# Mutations in a minibinder against holo-[acyl-carrier-protein] synthase

The target is holo-[acyl-carrier-protein] synthase from Actinomycetota.

Target sequence: MDHAGNIAGIGVDIVSVERIRVAAERSKAFLTRNFSDAELTYCLSQKEKYQHLAARFAAKEAVAKALGAGMKPTQVEVVHGPGGAPLARLSGTLQREHPDKRLFLSLSHDGEYAVAFCVAA

Starting binder sequence: DEKEEVLGYIDKIAKAFMSGKDDEYDEIEKAAKKDNPRFGKFFKRLRDILKERKRLFREAKKDDGDDDDEWKKLVRMLKKAFKQIVKQLFQ

Backbone model:
């Protein structure tokens, strides 16, 4: 069984790692406004912390685009699934308004940019 | 099978963008959508993002087209992300 026949939305976002670094260094509020405590704990413990933050920032934008929904960034949390694969977890009104949506998430980064791609099915 | 065919078209589109053969990616996308119609929005999204990023990349550069390693890295990153999502859709 595949999910390609039920694609409801597609979202992609590309984020500059440097822009994330600058924003994070200018303001602690940027971090708490955009990321969950679990996301911060994980990302800030990594050697390439700003790449990981940028990927999650892109993921939240990609999910919003795929759902066609306005959202607060913390309503989308990137978590690790089996094998370490990234998954998007919804909360708050975003979760309540999209209870049956399957979200497929892909993250990639290269030092300068992070990309997130989300399909809602 | 359809999965491998879609993955192959993603490779072809990315290659056209990396090699600067702008006219070729429209023809590749057209063929990809004809052969894999339920992925039409997917191929269009890949093409649109690559076109937008190419324009922005060229506008930010000092016309130094020789130093395009950064451009190729971005294209490879997008290609990888698109292929990963396709693989998930067929699980």
């Amino acid at each position: 069984m595949d999910h390609a026949g039920n694609i409801a939305g597609i979202g992609v976002d590309i984020v500059s790692v440097e822009r994330i670094r600058v924003a994070a260094e200018r303001s602690k509020a940027f971090l708490t406004r955009n990321f969950s405590d679990a996301e911060l704990t994980y990302c800030l413990s990594q050697k390439e912390k700003y790449q990981h933050l940028a990927a999650r920032f892109a993921a939240k934008e990609a999910v919003a685009k795929a759902l066609g929904a306005g959202m607060k960034p913390t309503q989308v949390e990137v978590v690790h699934g089996p094998g370490g694969a990234p998954l998007a977890r919804l909360s708050g009104t975003l979760q309540r308004e999209h209870p049956d949506k399957r979200l497929f998430l892909s993250l990639s980064h290269d030092g300068e940019y992070a990309v997130a791609f989300c399909v809602a099915a | 099978d359809e999965k491998e065919e879609v993955l192959g078209y993603i490779d072809k589109i990315a290659k056209a963008f990396m090699s600067g053969k702008d006219d070729e990616y429209d023809e590749i996308e057209k063929a990809a959508k004809k052969d894999n119609p339920r992925f039409g929005k997917f191929f269009k999204r890949l093409r649109d993002i690559l076109k937008e990023r190419k324009r922005l990349f060229r506008e930010a550069k000092k016309d130094d087209g020789d130093d395009d390693d950064e451009w190729k890295k971005l294209v490879r990153m997008l290609k990888k992300a698109f292929k990963q999502i396709v693989k998930q859709l067929f699980q």

All structures and binding outcomes here are computational predictions, and none has been measured.

## Helix 4 and the loop at position 38

Round 1 mutates the binder from F to H at position 82. Benchmarked against the reference, initially the starting design, the variant ranks far lower for predicted binding. F82, in helix 4, lies against target strand residues V12 and F117, whereas H82 keeps only F117. Binder A81 and I85 also lose touch with target S106. The smaller, more polar ring probably fills this hydrophobic site less well, at least among these neighbours.

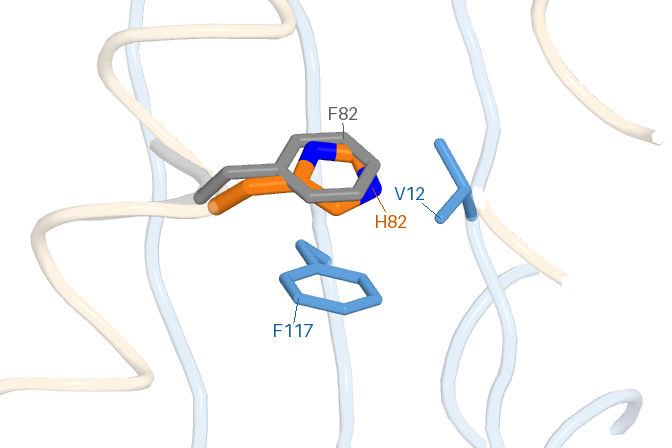
F to H at position 82 near target V12 and F117, with the old side chain gray, the new one orange and target residues blue, as in every close-up. Dashes in these pictures mark polar contacts in a single prediction; the description keeps to bonds found in a majority of the models.

Round 2 combines E to S at position 70, K to E at position 80 and L to R at position 89. Predicted binding versus the reference is much weaker. In the reference, binder E70 sits near the like-charged target E112, K80 grazes target S108, and L89 rests on target H3 and F104. The variant cannot be placed reliably, so its contacts are unknown. A charge beside F104 could be costly, but no mutation is isolated.

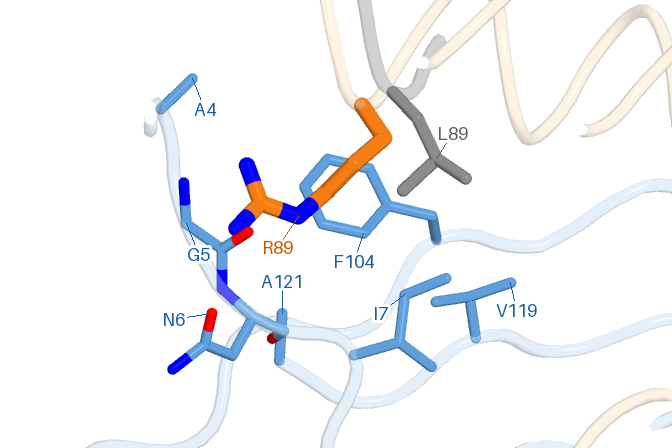
L to R at position 89, with target residues including A4, I7, F104 and V119.

Round 3 introduces R to L at position 38, Q to R at position 84 and L to A at position 89. With these in place, the binder is predicted to underperform the reference. Loop residue 38 gives up its salt bridge to target D2 and meets I7 and A8 instead. R84 retains the hydrogen bond to target S106 and adds one to the L107 backbone. A89 touches target F104 and V119, and its backbone hydrogen bond moves from H3 to A4. The new contacts apparently do not repay the losses.

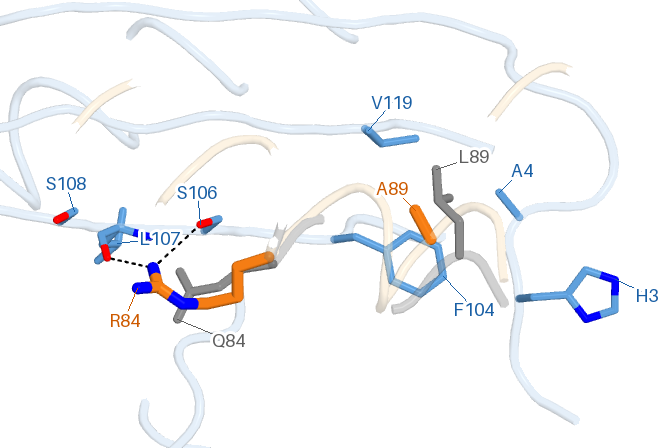
L to A at position 89 and Q to R at position 84, with target H3, A4, F104, S106 and L107 among the residues drawn.

Round 4 changes L to I at position 89. The computed outcome is a less stable complex. I89 still meets target F104 and now touches A4, but the backbone hydrogen bond with H3 disappears, and binder F90 leaves target D2. As the two side chains are isomers, shape seems to matter here beyond hydrophobicity.

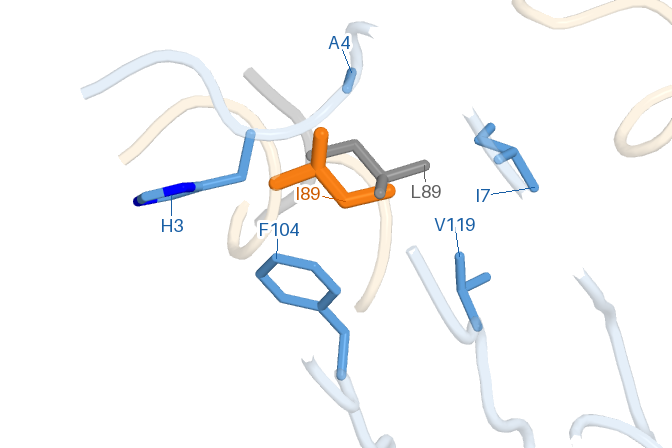
L to I at position 89, with target H3, A4, I7, F104 and V119.

Round 5 changes M to Y at position 77. Relative to the reference, this makes the predicted interaction much weaker. M77, in helix 4, nestles among target S108, H109, D110, Y113 and V115. Y77 gains a hydrogen bond to D110 but loses the rest. A flexible methionine probably follows this surface in a way that a rigid ring cannot.

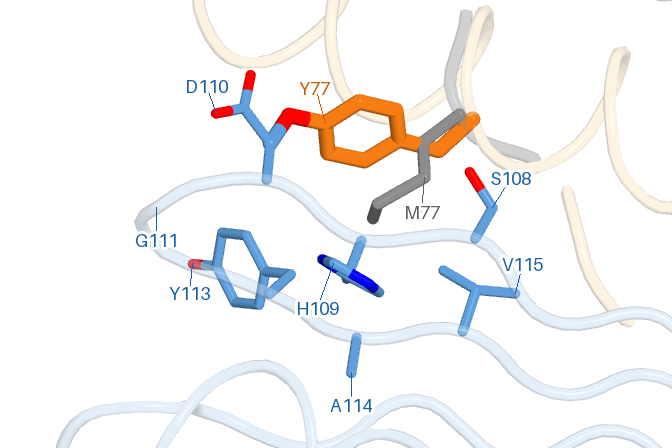
M to Y at position 77, with target residues including S108, H109, D110, Y113 and V115.

Round 6 pairs R to K at position 38 with L to I at position 89. Against the reference, the variant ranks lower for predicted binding. K38 keeps the positive charge, yet touches target M1 instead of forming the salt bridge with D2. I89 again loses the hydrogen bond to target H3. That mutation is unfavorable alone, so the effect of lysine remains unclear.

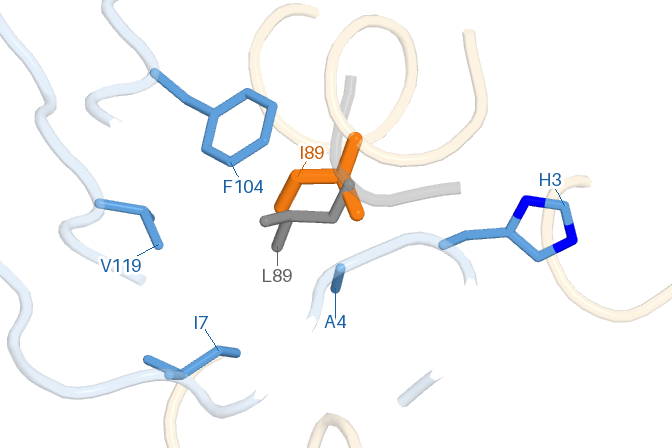
L to I at position 89 in the double mutant, with target H3, A4, I7, F104 and V119.

Round 7 makes L to A at position 89 by itself. Modelled binding is far weaker than for the reference. The backbone hydrogen bond with target H3 survives, but the side chain no longer covers H3 and F104, and binder R38 and F39 lose contact with target A4. The hydrogen bond alone thus appears insufficient. The milder loss in round 3 suggests that the accompanying mutations there partly compensate.

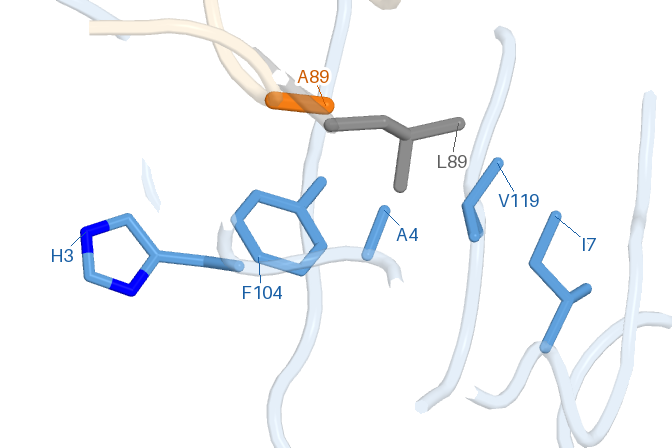
L to A at position 89, with target H3, A4, I7, F104 and V119.

## Helix 3 and the surrounding contacts

Round 8 makes F to V at position 42 and I to K at position 49, both in helix 3. With this pair, the binder is predicted to outperform the reference. Position 42 gives up contact with target F117 and only brushes I7 and I10. K49 keeps the contact with target V12 and extends to I14, although its charge approaches target K65. Binder R45 also reaches V12. The long hydrocarbon stem of lysine may cover the strand better, but the mutations cannot be credited separately. Both are carried forward into the new reference.

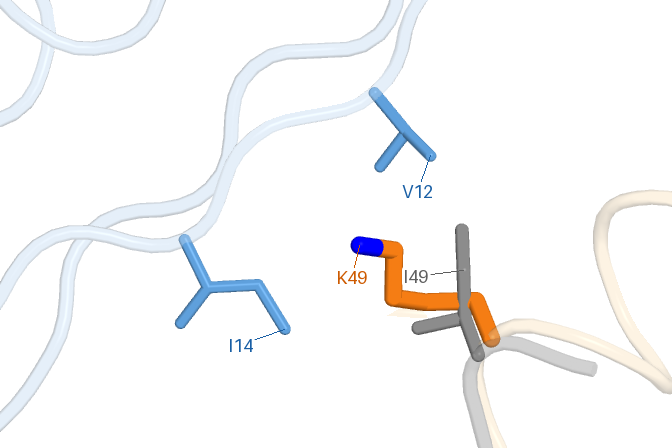
I to K at position 49, with target V12 and I14.

Round 9 changes F to W at position 82. The mutation is predicted to destabilize the complex. Like histidine in round 1, tryptophan keeps target F117 and loses V12. Binder L78 and A81 gain contact with F117, while R45 loses a hydrogen bond to the backbone of target I10. The larger ring may shift how the helices sit on the strands.

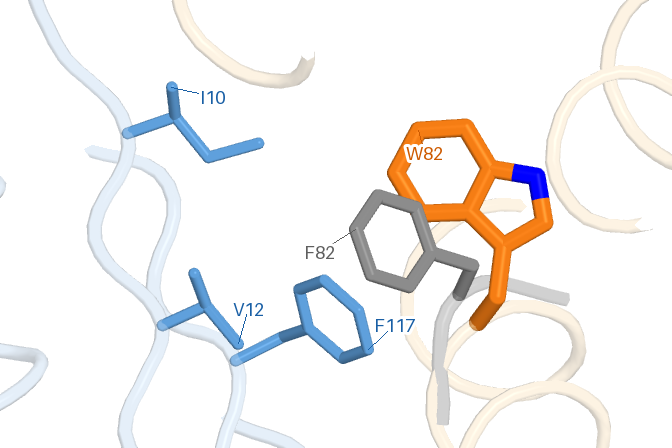
F to W at position 82, with target I10, V12 and F117.

Round 10 combines R to K at position 53 with L to F at position 89. Relative to the reference, the modelled interaction is weaker. K53 touches target I14 just as arginine does. F89 meets target A4, I7 and F104 but loses the backbone hydrogen bond with H3, and the salt bridge from binder R38 to target D2 breaks. These changes point toward the target's N-terminus, although neither mutation is tested alone.

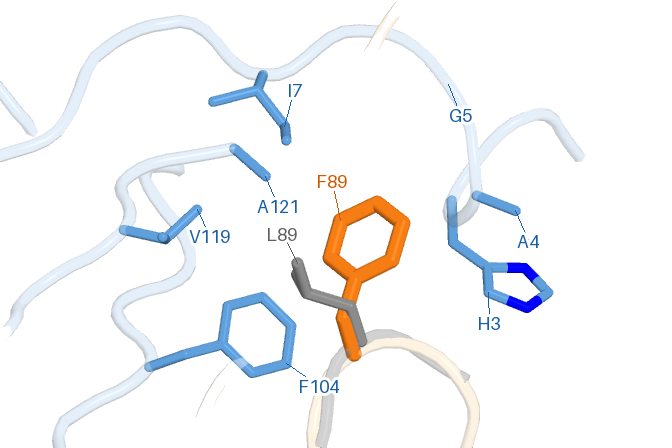
L to F at position 89, with target residues including H3, A4, I7 and F104.

Round 11 makes V to N at position 42 and K to G at position 80. Benchmarked against the reference, the variant ranks lower for predicted binding. N42 presses more closely on target I7 and I10, placing a polar amide against nonpolar residues. G80 loses a marginal contact with target S108, and glycine tends to loosen a helix. Either could outweigh a new salt bridge between binder R53 and target D13.

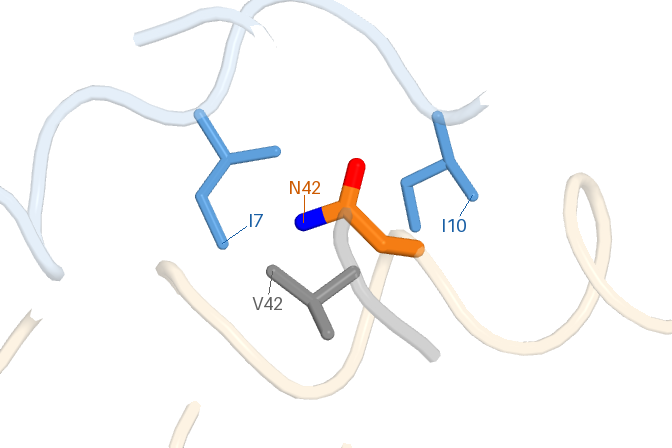
V to N at position 42 near target I7 and I10, with the old binder laid onto the new pose.

Round 12 pairs R to E at position 38 with Q to M at position 91. Predicted binding versus the reference is much weaker. The charge reversal removes the salt bridge with target D2, and E38 touches I7 instead. Binder residue 91 only skims the target's N-terminus in either form. This makes position 38 the likelier cause, though it is not isolated.

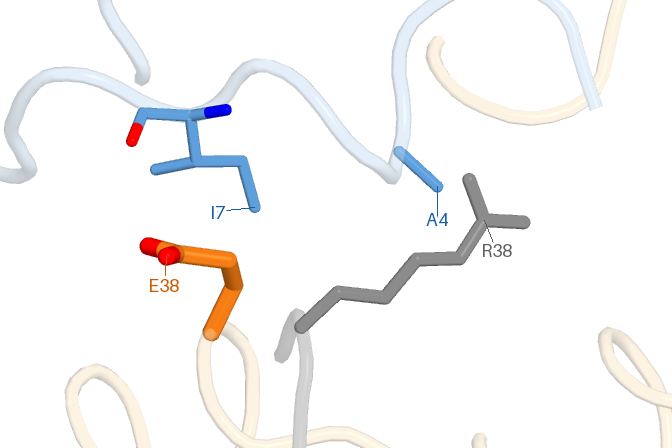
R to E at position 38 near target A4 and I7, with the old binder superposed on the new pose.

Round 13 makes K to R at position 73 and F to H at position 90. With these in place, the binder is predicted to fall far short of the reference. Beforehand, K73 grazes target D110 and F90 rests against target D2. No dependable structure emerges for the variant, so contacts cannot explain the drop.

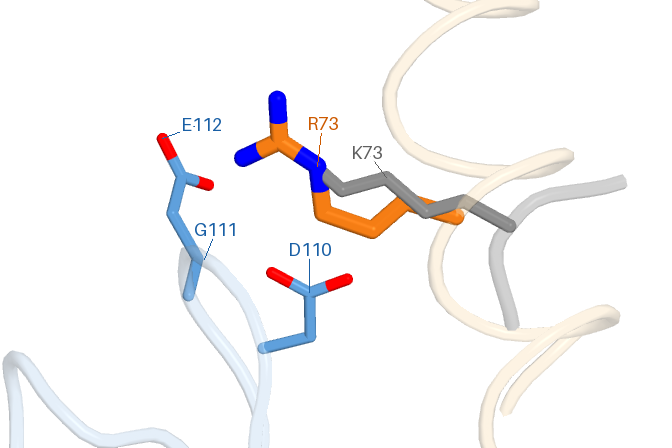
K to R at position 73, with target D110, G111 and E112.

## The helical face over the target's strands

Round 14 changes I to V at position 85. The computed outcome is a more stable complex. V85, in helix 4, retains all of isoleucine's contacts, with target F104, L105, S106, F117 and V119, and binder L89 now reaches V119 too. Removing one methylene may let the helix settle closer to the strands. The variant becomes the reference.

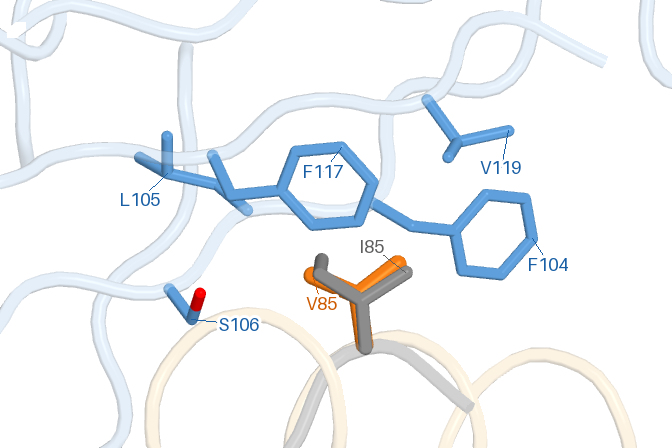
I to V at position 85, with target F104, L105, S106, F117 and V119.

Round 15 combines K to D at position 21, D to E at position 22 and K to G at position 41. Relative to the reference, the predicted interaction is neither appreciably stronger nor weaker. Binder positions 21 and 22 have no lasting contact with the target, and position 41 is marginal near target I10 before and after. Binder R45 loses its hydrogen bond to I10 and its contact with V12, which suggests that these are dispensable. The mutations are not retained.

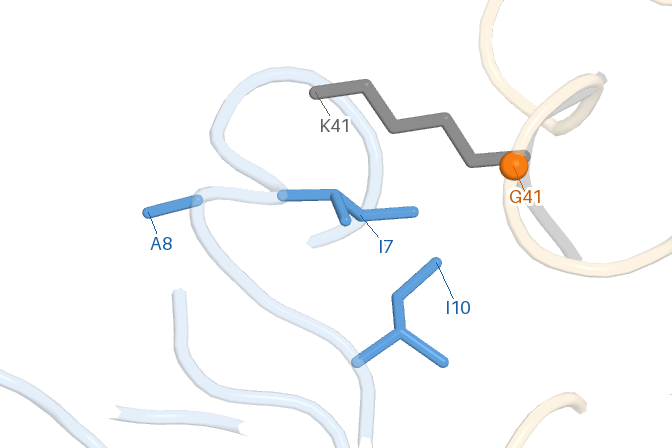
K to G at position 41, with target I7, A8 and I10.

Round 16 introduces R to A at position 45, A to V at position 81 and Q to D at position 84. Against the reference, the variant ranks higher for predicted binding. A45 gives up the hydrogen bond to target I10 and largely withdraws from I10 and V12. Where A81 offers a backbone hydrogen bond to target S106, V81 spreads across S106, L107, S108, V115 and F117. D84 forms a hydrogen bond with S106, which Q84 only touches in the reference. Elsewhere, binder V42 reaches target F117, and E70 bonds to the backbone of target E112. Fuller coverage of the strands is a plausible cause, but the contributions cannot be separated. All three mutations enter the reference.

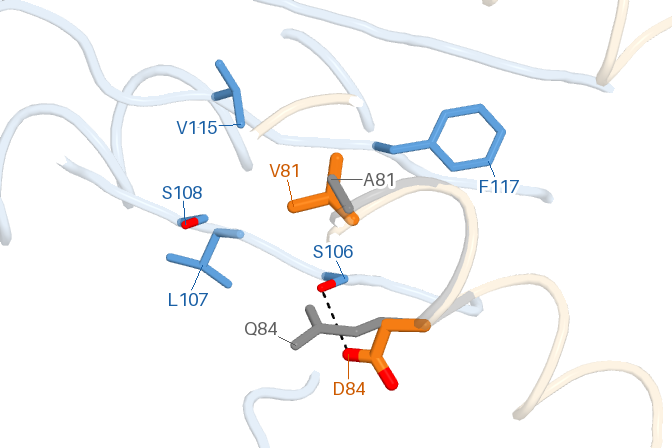
A to V at position 81 and Q to D at position 84, with target S106, L107, S108, V115 and F117.

Round 17 makes E to A at position 29, L to A at position 78 and F to H at position 82. Predicted binding is about equivalent to that of the reference. Binder position 29 makes no steady contact with the target. A78 loses target I14 and scarcely reaches V115. H82 keeps both target V12 and F117, unlike in round 1. The cost of histidine therefore seems to depend on its neighbours, perhaps the smaller residue 78 or the mutations already retained. The reference is unchanged.

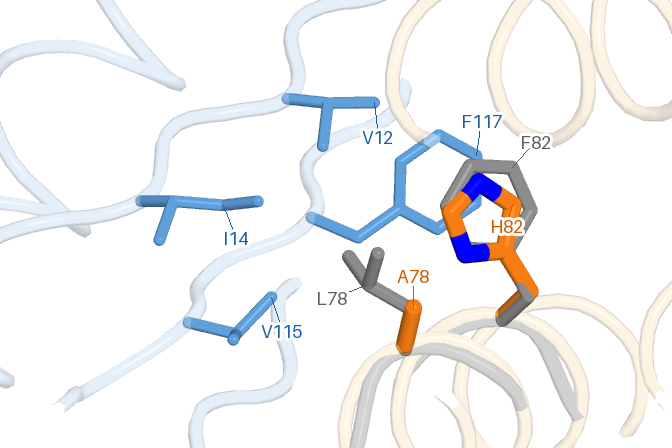
F to H at position 82 and L to A at position 78, with target V12, I14, V115 and F117.

## The complex as a whole

The best design is that of round 16, carrying V42, A45, K49, V81, D84 and V85. It ranks far above the starting design for predicted binding, and its interface is modelled with confidence.

Final binder sequence: DEKEEVLGYIDKIAKAFMSGKDDEYDEIEKAAKKDNPRFGKVFKALRDKLKERKRLFREAKKDDGDDDDEWKKLVRMLKKVFKDVVKQLFQ

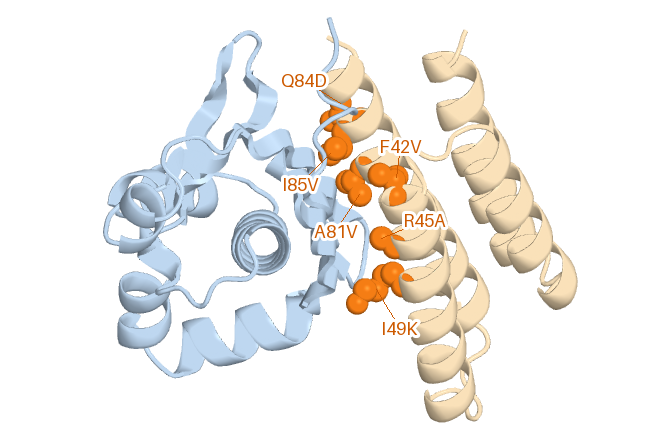
The final complex, with the target pale blue, the binder pale orange and side chains that differ from the start as orange spheres.

## What the target wants

The predictions favor a closely fitted, mostly nonpolar helix 4 over the target's strands, carried by binder positions 77, 81, 82, 85 and 89. Position 77 prefers flexible methionine to tyrosine, and position 85 prefers valine to isoleucine. Phenylalanine at 82 spans target V12 and F117, while tryptophan is disfavored and histidine is tolerated in only one combination. Leucine at 89 covers target F104 while preserving the backbone hydrogen bond with H3, and every variant that replaces it ranks lower.

Other preferences rest on combined mutations. They include valine at 81, a short hydrogen-bonding aspartate at 84 beside target S106, small nonpolar residues at 42 and 45, and lysine at 49 reaching along target V12 and I14. They also include arginine at 38, paired with target D2.

The predictions argue against larger rings at 77 and 82, charge reversal at 38, and trading broad nonpolar contact for a single hydrogen bond.